Mutating a minibinder against pectate lyase

The target was a pectate lyase from rosids.

Target sequence: MATSTTPLLLSCFMVHLASTFVFAHSTGNNYYNNTPQPLSKYIPKKPLLNVIDSCWRARPNWSSNRQALADCAIGFGKEATGGKYGAIYHVFDPSDDPANPKPGTLRYGAIQNDPLWIIFDKDMVITLKNELIMSSNKTIDGRGAKVEIADGPCVTISNVSHVIIHGISIHDCEPAKPGLNTPDHVGHRLGSDGDAISIIDSTNVWIDHCFLARSTDGLIDVIRASTAITISNNYFTQHDKVMLLGHSDQFTKDKIMKVTIAFNQFASGLTERMPRLPRGK

Starting binder: MKLEEVKELAKKFLKQAIESNQNSIFIVITEDIYLKADLLDDKEEKLAKIYYYTKDEEKEEIVKL

A model of the two together, with the target as the first chain:
């Protein structure tokens, strides 16, 4: 108290006394304890990171070593490499032109032949004008920015392999109409049902840490012999047809489907298909 | 994987979900096994519901984690 004057000391002392009694109480085995016990026995619980998050999130250099995330997958999708062996591609333009994608847009990066690790330079909302048909060996990495795909068609992973989608929000998805959707070999679908993420005839796919809500049909569909898939740490909310695994019981190829679903949160406003398994179970 | 290995894996991941304060569903689909394990609401009881189907059986059981 060497710097203390009478007015200053009294003000600091009163503030300290008031602040020491603001904490919640705890009693025995409850998270919320109202006992008047000494604060010295209160130890804030530190939640453990799950095996995925402890792999990448606990590392202080993850932002300078982003592609190491690909090594953190578990389950049947653990071999998904995404854009691990490719260049870093920067999205800085939230616009979309499905027929003539421009460099710096998400679509331009997502359709390249070469492996790419796609990152975002700033917070953005991307309103797609047609479904985003991903090419093989791509990662969409939303870490470090608030990235949303919303208010238009959403993401399709069809007849490809090694795709990672991490740390973005996909919501308010709308159906797509038939049409040219670059590149020509990728865009030959006859439209979309407005799923947030459709995984069709694809292998080695990892969907992690995504927010998914309010699509037109499903939030995540895994169909047509898609296999080696992991769906983890996602937040599903405000939707009726949450997740479909397997197209129908008549698709015998769906019987080879290998999918791991772990650490997801199925939150409020969900009504069915959390998930729907093959054979309607 | 064999059914008992899938069951033990499901229990392991659900136990980790409790420790991470996450509500989670664990699902494995293979050529031979469909398994879904749901963490029940009361985390202090550490209960899970395991539903599975193989070519030989279909069963639902509640297990303690």
């Amino acid at each position: 108290m060497a710097t203390s004057t009478t007015p200053l000391l009294l003000s600091c002392f009163m503030v300290h006394l008031a602040s020491t009694f603001v904490f919640a109480h705890s009693t025995g085995n409850n998270y919320y304890n109202n006992t008047p016990q000494p604060l010295s026995k209160y130890i804030p619980k530190k939640p453990l990171l799950n095996v995925i998050d402890s792999c990448w999130r606990a590392r202080p250099n993850w932002s300078s070593n982003r592609q190491a995330l690909a090594d953190c997958a578990i389950g049947f999708g653990k071999e998904a490499t995404g854009g691990k062996y490719g260049a870093i591609y920067h999205v800085f333009d939230p616009s979309d032109d499905p027929a003539n994608p421009k460099p710096g847009t998400l679509r331009y990066g997502a359709i390249q032949n070469d492996p790419l690790w796609i990152i975002f330079d700033k917070d953005m909302v991307i309103t797609l004008k047609n479904e985003l048909i991903m090419s093989s060996n791509k990662t969409i990495d939303g870490r470090g920015a608030k990235v949303e795909i919303a208010d238009g068609p959403c993401v399709t992973i069809s007849n490809v392999s090694h795709v990672i989608i991490h740390g973005i929000s996909i919501h308010d998805c709308e159906p797509a109409k038939p049409g040219l959707n670059t590149p020509d070999h990728v865009g030959h679908r006859l439209g979309s049902d407005g799923d947030a993420i459709s995984i069709i005839d694809s292998t080695n796919v990892w969907i992690d840490h995504c927010f998914l809500a309010r699509s037109t049909d499903g939030l995540i569909d895994v169909i047509r012999a898609s296999t080696a898939i992991t769906i983890s740490n996602n937040y599903f909310t405000q939707h009726d047809k949450v997740m479909l695994l397997g197209h129908s019981d008549q698709f015998t190829k769906d019987k080879i489907m290998k999918v791991t679903i772990a650490f997801n949160q199925f939150a409020s406003g969900l009504t069915e298909r959390m998930p729907r398994l093959p054979r309607g179970k | 994987m064999k059914l008992e290995e899938v069951k033990e894996l499901a229990k392991k991941f659900l136990k980790q979900a409790i420790e991470s304060n996450q509500n989670s569903i664990f699902i494995v689909i293979t050529e031979d096994i469909y398994l879904k394990a749901d963490l029940l609401d009361d985390k202090e009881e550490k209960l899970a519901k395991i539903y599975y189907y193989t070519k030989d059986e279909e069963k639902e059981e509640i297990v303690k984690l």

All structures and mutation effects described here were inferred from computer predictions, not measured.

1. When I27R+E58A was modeled, the complex was destabilized, with no reliable pose. Binder I27 had paired its backbone with target I261 and packed against I261 and P275, while binder E58 formed a salt bridge with target K281. Arginine probably suited the nonpolar patch poorly, and alanine could not form the bridge.

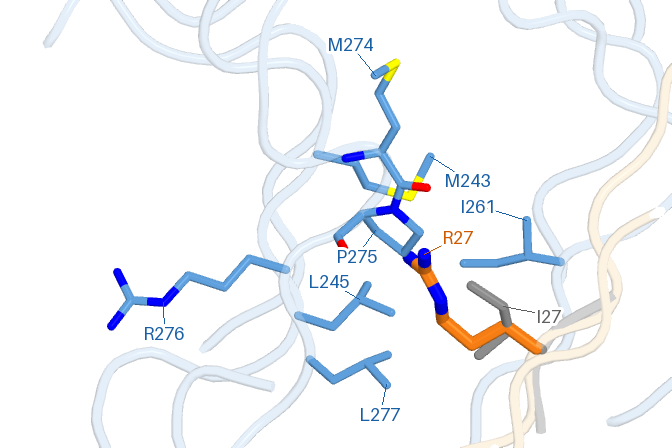
I27R near target I261 and P275, with the old side chain gray, the new one orange and target residues blue. These views use one predicted model apiece and draw its polar contacts as dashes; the description keeps to bonds found in a majority of the models.

2. Relative to the working design, still the starting sequence, Q16Y+S20Y weakened the predicted interaction and left the pose uncertain. In the binder's first helix, Q16 had rested on target V51, and S20 had grazed target residues 47–50. Two bulky rings may have been difficult to accommodate together.

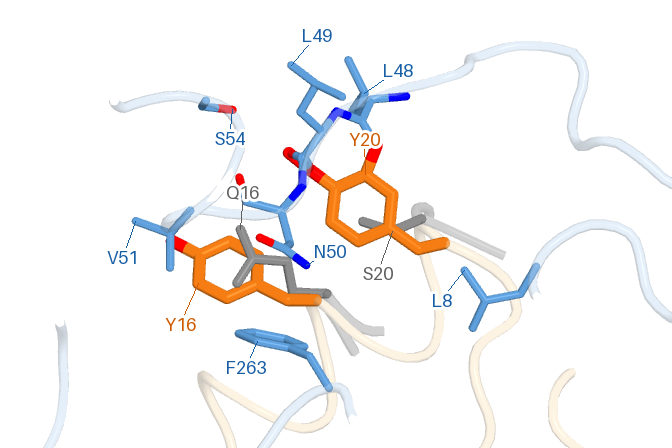
Q16Y and S20Y beside target L48, L49, N50 and V51.

3. According to the prediction, K11I+D38T made the binder better at holding the target. Neither position made steady contact before or after, so any effect was probably indirect. The pose shifted, bringing binder A17 against target F263 and letting binder Y53 hydrogen-bond to the backbone of target P278. Both mutations were kept.

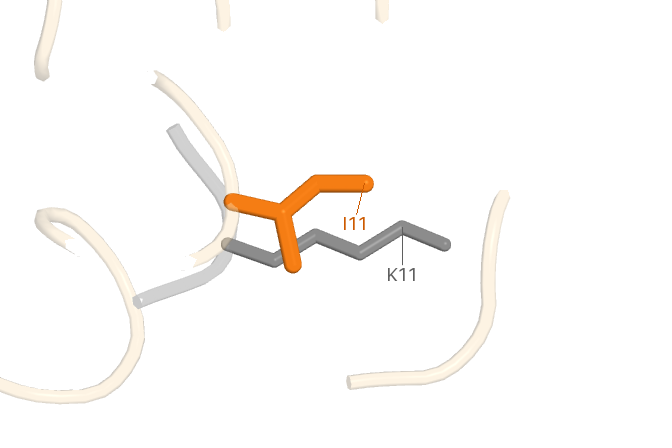
K11I, with no target residue close enough to draw.

4. When N23G+I29E+D32E was modeled, the complex was greatly destabilized and had no dependable pose. Only I29 had made steady contact, pairing its backbone with target V259 and packing on target L245 and L277. Placing a charge between leucines was a plausible cause, though the binder's two loop mutations may have contributed.

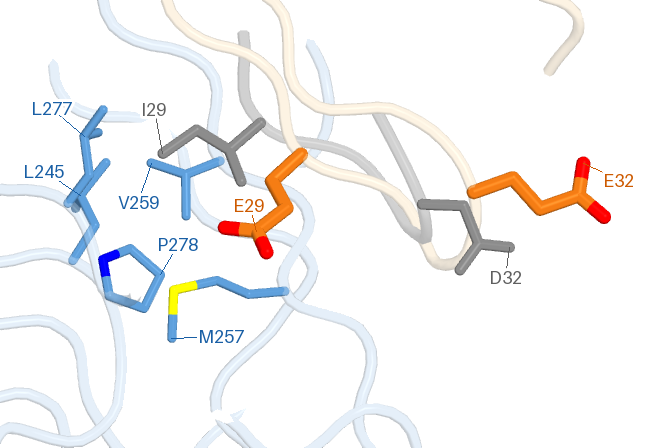
I29E and D32E near target L245, V259 and L277.

5. Relative to the working design, V6A+F13Y+N21G made the predicted interaction much stronger. Binder Y13 packed on target I74 and F263 as phenylalanine had, A6 made no steady contact, and G21 brushed target P44. In the shifted pose, binder Q16 hydrogen-bonded to the backbone of target V51, binder Q22 did so to target N233, and binder E19 packed on target L48. No single mutation could be credited, and all three were carried forward.

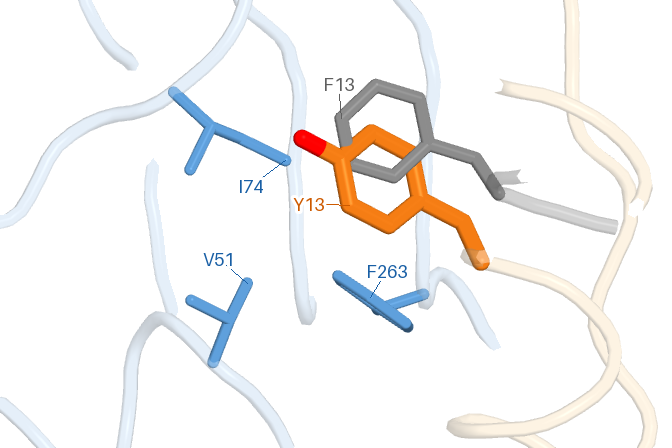
F13Y beside target V51, I74 and F263.

6. According to the prediction, E19F+E31L+K46E left the binder about as good at holding the target. Binder L31 packed among target L245, M257 and L277, where glutamate had made only glancing contact nearby. F19 exchanged target L48 for P44, and position 46 still made no steady contact. As the pose shifted, binder Q22 lost hydrogen bonds to target N50 and N233, perhaps offsetting the new packing. The variant was not kept.

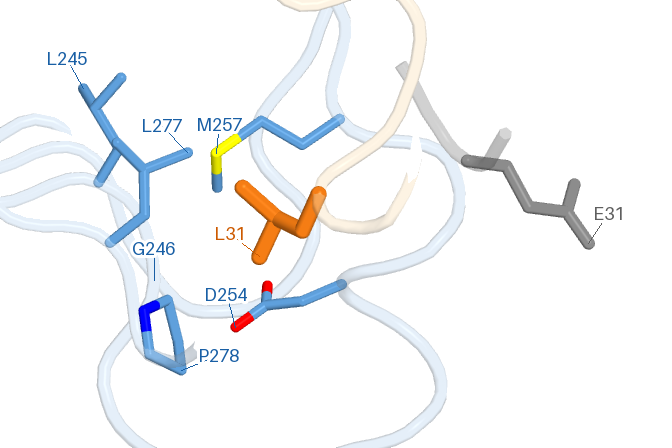
E31L among target L245, M257 and L277, with the old binder laid onto the new pose.

7. When Y51E+T54D was modeled, the complex was strongly destabilized. Neither position in the binder's third strand contacted the target steadily before or after. Yet the pose moved, and binder M1 and Y53 lost their packing on target F76 and R279, respectively. The two acidic residues may have unsettled the strand carrying Y53.

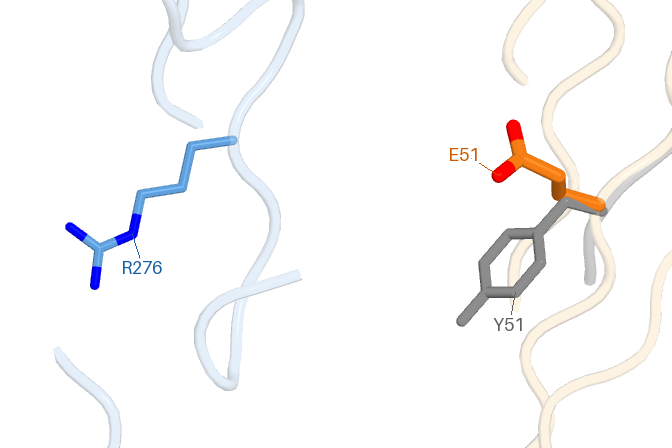
Y51E near target R276.

8. Relative to the working design, E31L+E44I made the predicted interaction neither clearly stronger nor weaker. Binder L31 again packed on target L245 and M257, while position 44 stayed out of steady contact. The pose shifted, and hydrogen bonds to target L48 and N50 disappeared. Leucine again seemed tolerated without a net gain, and the working design stood.

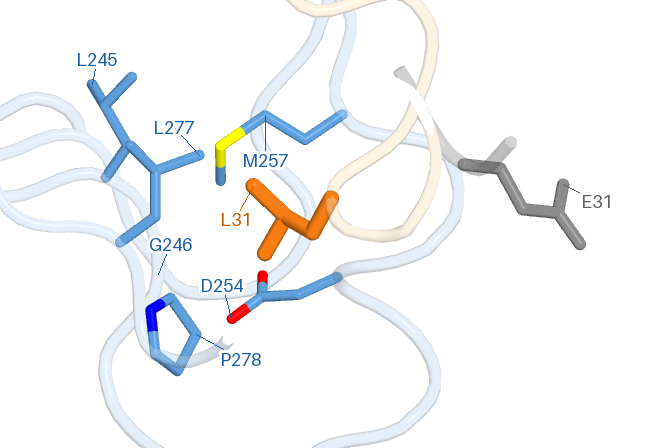
E31L near target L245, D254 and M257, with the old binder laid onto the new pose.

9. According to the prediction, G21A+I27Q made the binder much worse at holding the target. Binder Q27 retained the backbone pairing and packing with target I261, and A21 packed on target I43 and P47. However, binder Q22 lost its hydrogen bond to the backbone of target F263. A polar amide may have suited I261 poorly, or the loop may have needed glycine's flexibility.

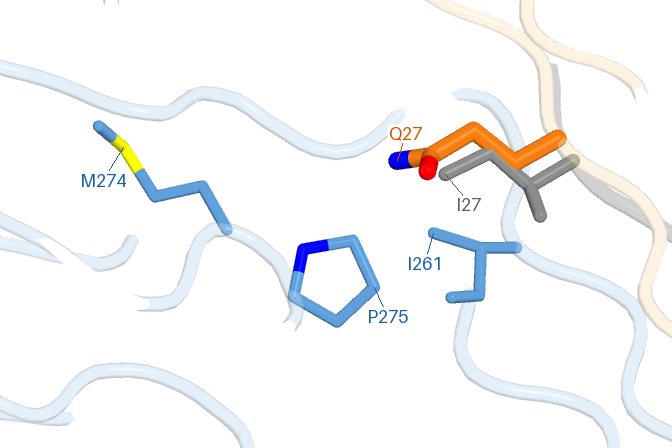
I27Q beside target I261, M274 and P275.

10. When Y13F+I27K+K55L was modeled, the complex was severely destabilized, and no convincing pose emerged. Binder Y13 had packed on target I74 and F263, binder I27 had lain against target I261, and K55 had made no steady contact. Lysine, like arginine and glutamine, probably mismatched the nonpolar surroundings of position 27, although none was tested alone.

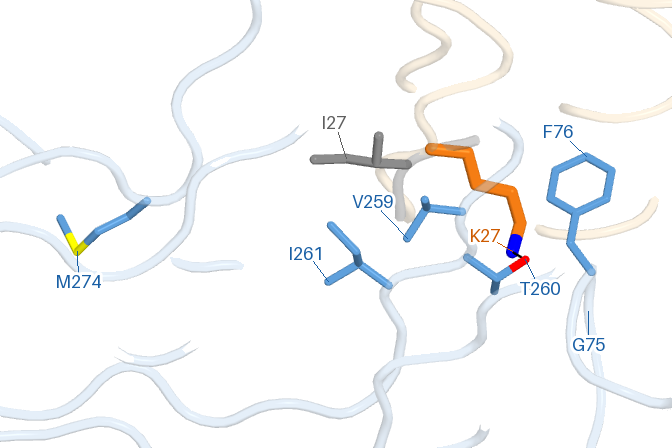
I27K near target F76, V259 and I261.

11. Relative to the working design, E19L+S20F strengthened the predicted interaction. Binder S20 had hydrogen-bonded to the backbone at target L48 and N50, whereas F20 packed against L48, L49 and N50. L19 gave up glutamate's contact with L48. The pose shifted, with binder Q22 packing on target N264 and binder I25 on target A262. Similar shifts in variants 6 and 8 had brought no gain, suggesting that the ring's packing helped. Both mutations joined the working design.

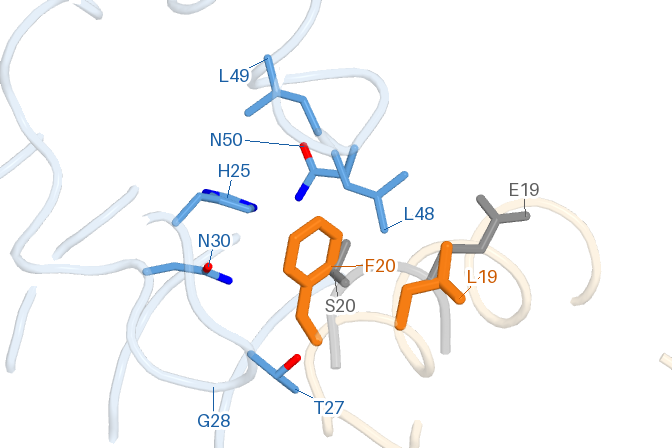
E19L and S20F near target L48, L49 and N50, with the old binder laid onto the new pose.

12. According to the prediction, M1L+I29Y left the binder far less able to hold the target, with no trustworthy pose. Binder M1 had packed on target F76, and the backbone of binder I29 now hydrogen-bonded to target K258. Tyrosine could in principle keep that bond, so its bulk or the change at the N-terminus may have been responsible.

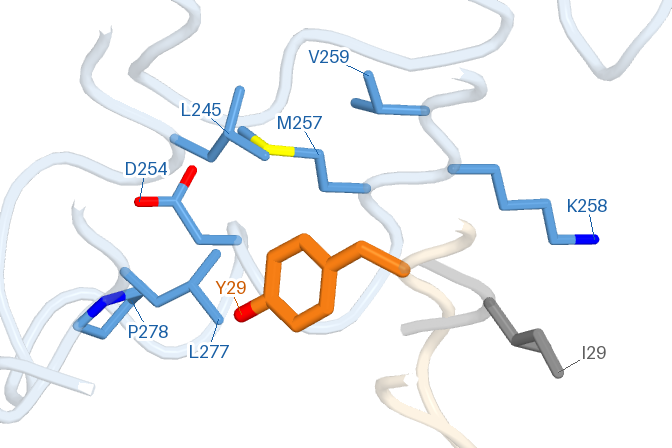
I29Y near target M257, K258 and V259.

13. When E31R+D32A was modeled, the complex was greatly destabilized and adopted a different pose. Both acidic residues in this binder loop had formed salt bridges with target R279. Afterward, R31 packed only on target K255, and A32 made no steady contact. Losing both bridges probably outweighed any relief of the repulsion between binder E31 and target D254.

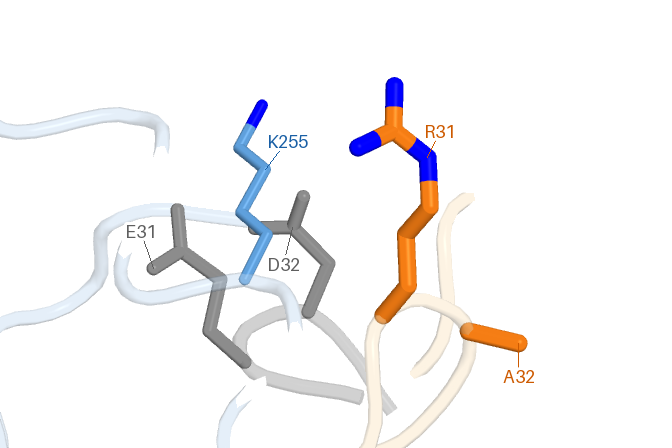
E31R and D32A, with target K255 drawn and the old binder laid onto the new pose.

14. Relative to the working design, Y13F+Y34P made the predicted interaction far weaker and the pose unreliable. Binder Y34 had packed on target L277, P278 and K281 and hydrogen-bonded to the P278 backbone. Proline lacked that reach and probably disrupted the binder's second strand. Removing the hydroxyl from binder Y13, beside target I74 and F263, may also have mattered.

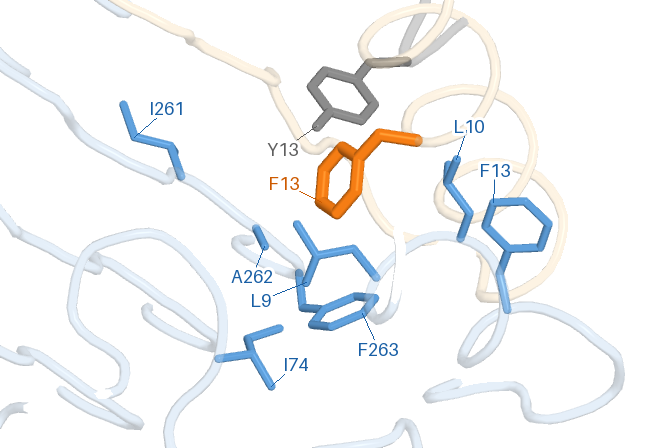
Y13F near target I74, A262 and F263.

15. According to the prediction, I25A+E31D made the binder worse at holding the target. Binder I25 had packed on target A262, but alanine only skimmed target I261. Binder D31 kept its charge yet lost steady contact, including the bridge to target R279. Packing by binder F26 and V28 also changed. Both new side chains may have been too short.

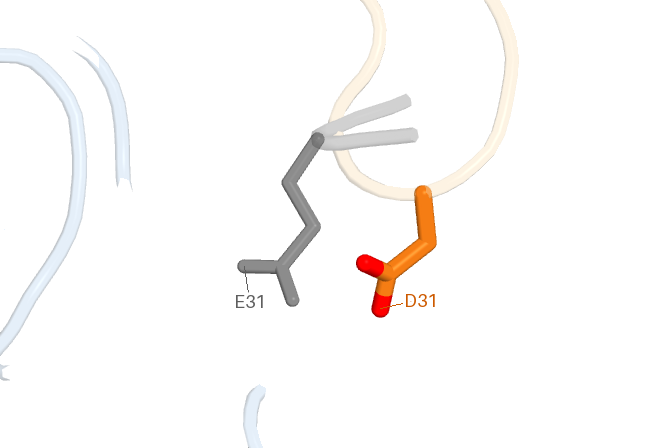
E31D, with the old binder laid onto the new pose and no target residue close enough to draw.

16. When A17F+L19M was modeled, the complex was heavily destabilized and could not be placed with confidence. Binder A17 had sat against target F263, while L19 had made no steady contact. The likelier problem was a large ring crowding a space that suited a methyl group.

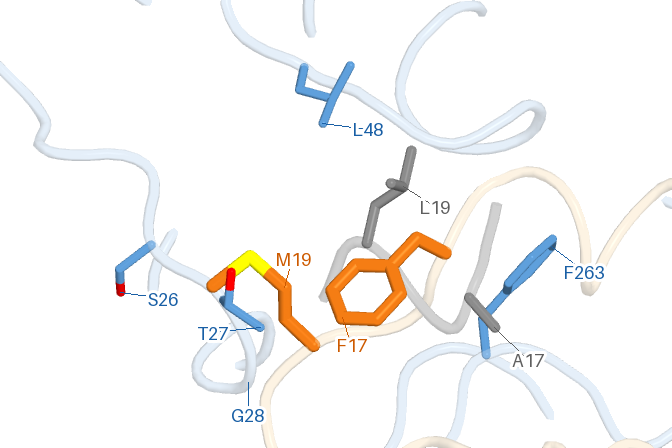
A17F and L19M near target L48 and F263, with the variant laid onto the earlier pose.

17. Relative to the working design, Y13F+Q22S made the predicted interaction much weaker. Binder Q22 had hydrogen-bonded to the backbone of target F263 and packed along F263, N264 and Q265. The shorter serine made only faint contacts. As the pose shifted, binder F13 kept target I74, but both it and binder A17 lost F263. Every variant containing Y13F had fared badly, though always with other mutations.

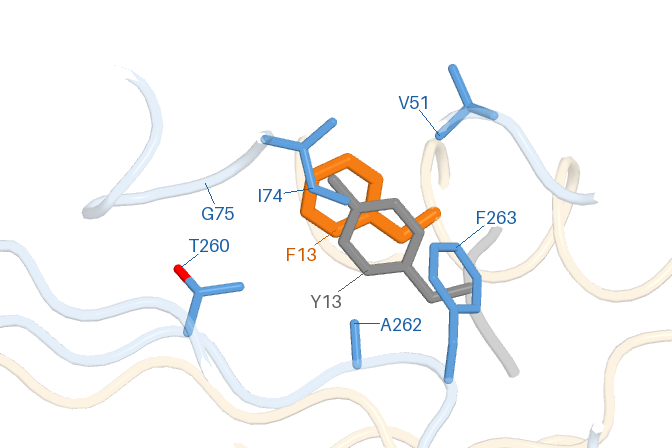
Y13F beside target V51, I74 and F263.

The best design was variant 11, carrying V6A+K11I+F13Y+E19L+S20F+N21G+D38T. It had a confidently modeled interface and was predicted to bind far better than the starting binder.

Final binder: MKLEEAKELAIKYLKQAILFGQNSIFIVITEDIYLKATLLDDKEEKLAKIYYYTKDEEKEEIVKL

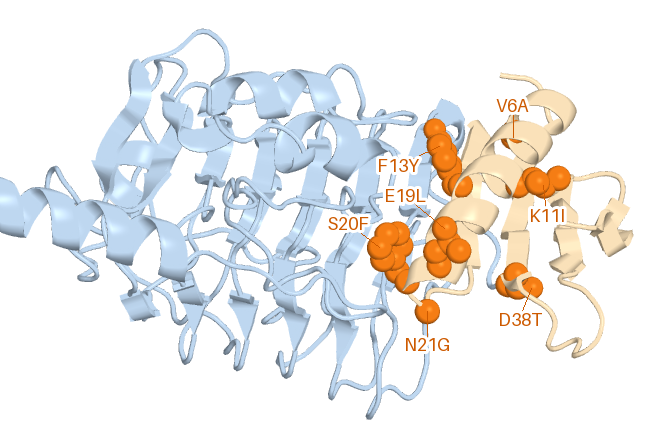
The final complex, with the target pale blue, the binder pale orange and the mutated side chains as orange spheres.

The predictions favored a largely nonpolar binder strand paired with the target's strand. In the final pose, binder F26 and V28 made the backbone bonds to target I261 and V259, flanked by isoleucines at 25, 27 and 29. Around target F263, they favored tyrosine at binder position 13, a small alanine at 17 and glutamines at 16 and 22, with a flexible glycine at 21. Phenylalanine at 20 covered target L48 to N50. Near the target's C-terminus, binder Y34 and Y53 supplied aromatic packing, while acidic E31 and D32 met target R279 and binder E58 met target K281.

The predictions disfavored polar or charged residues at binder position 27, charge or extra bulk at 29, a ring at 17, shorter side chains at 22 and 25, proline at 34, acids at 51 and 54, and loss of the bridges to target R279. Because mutations always came in groups, each of these preferences remained an inference.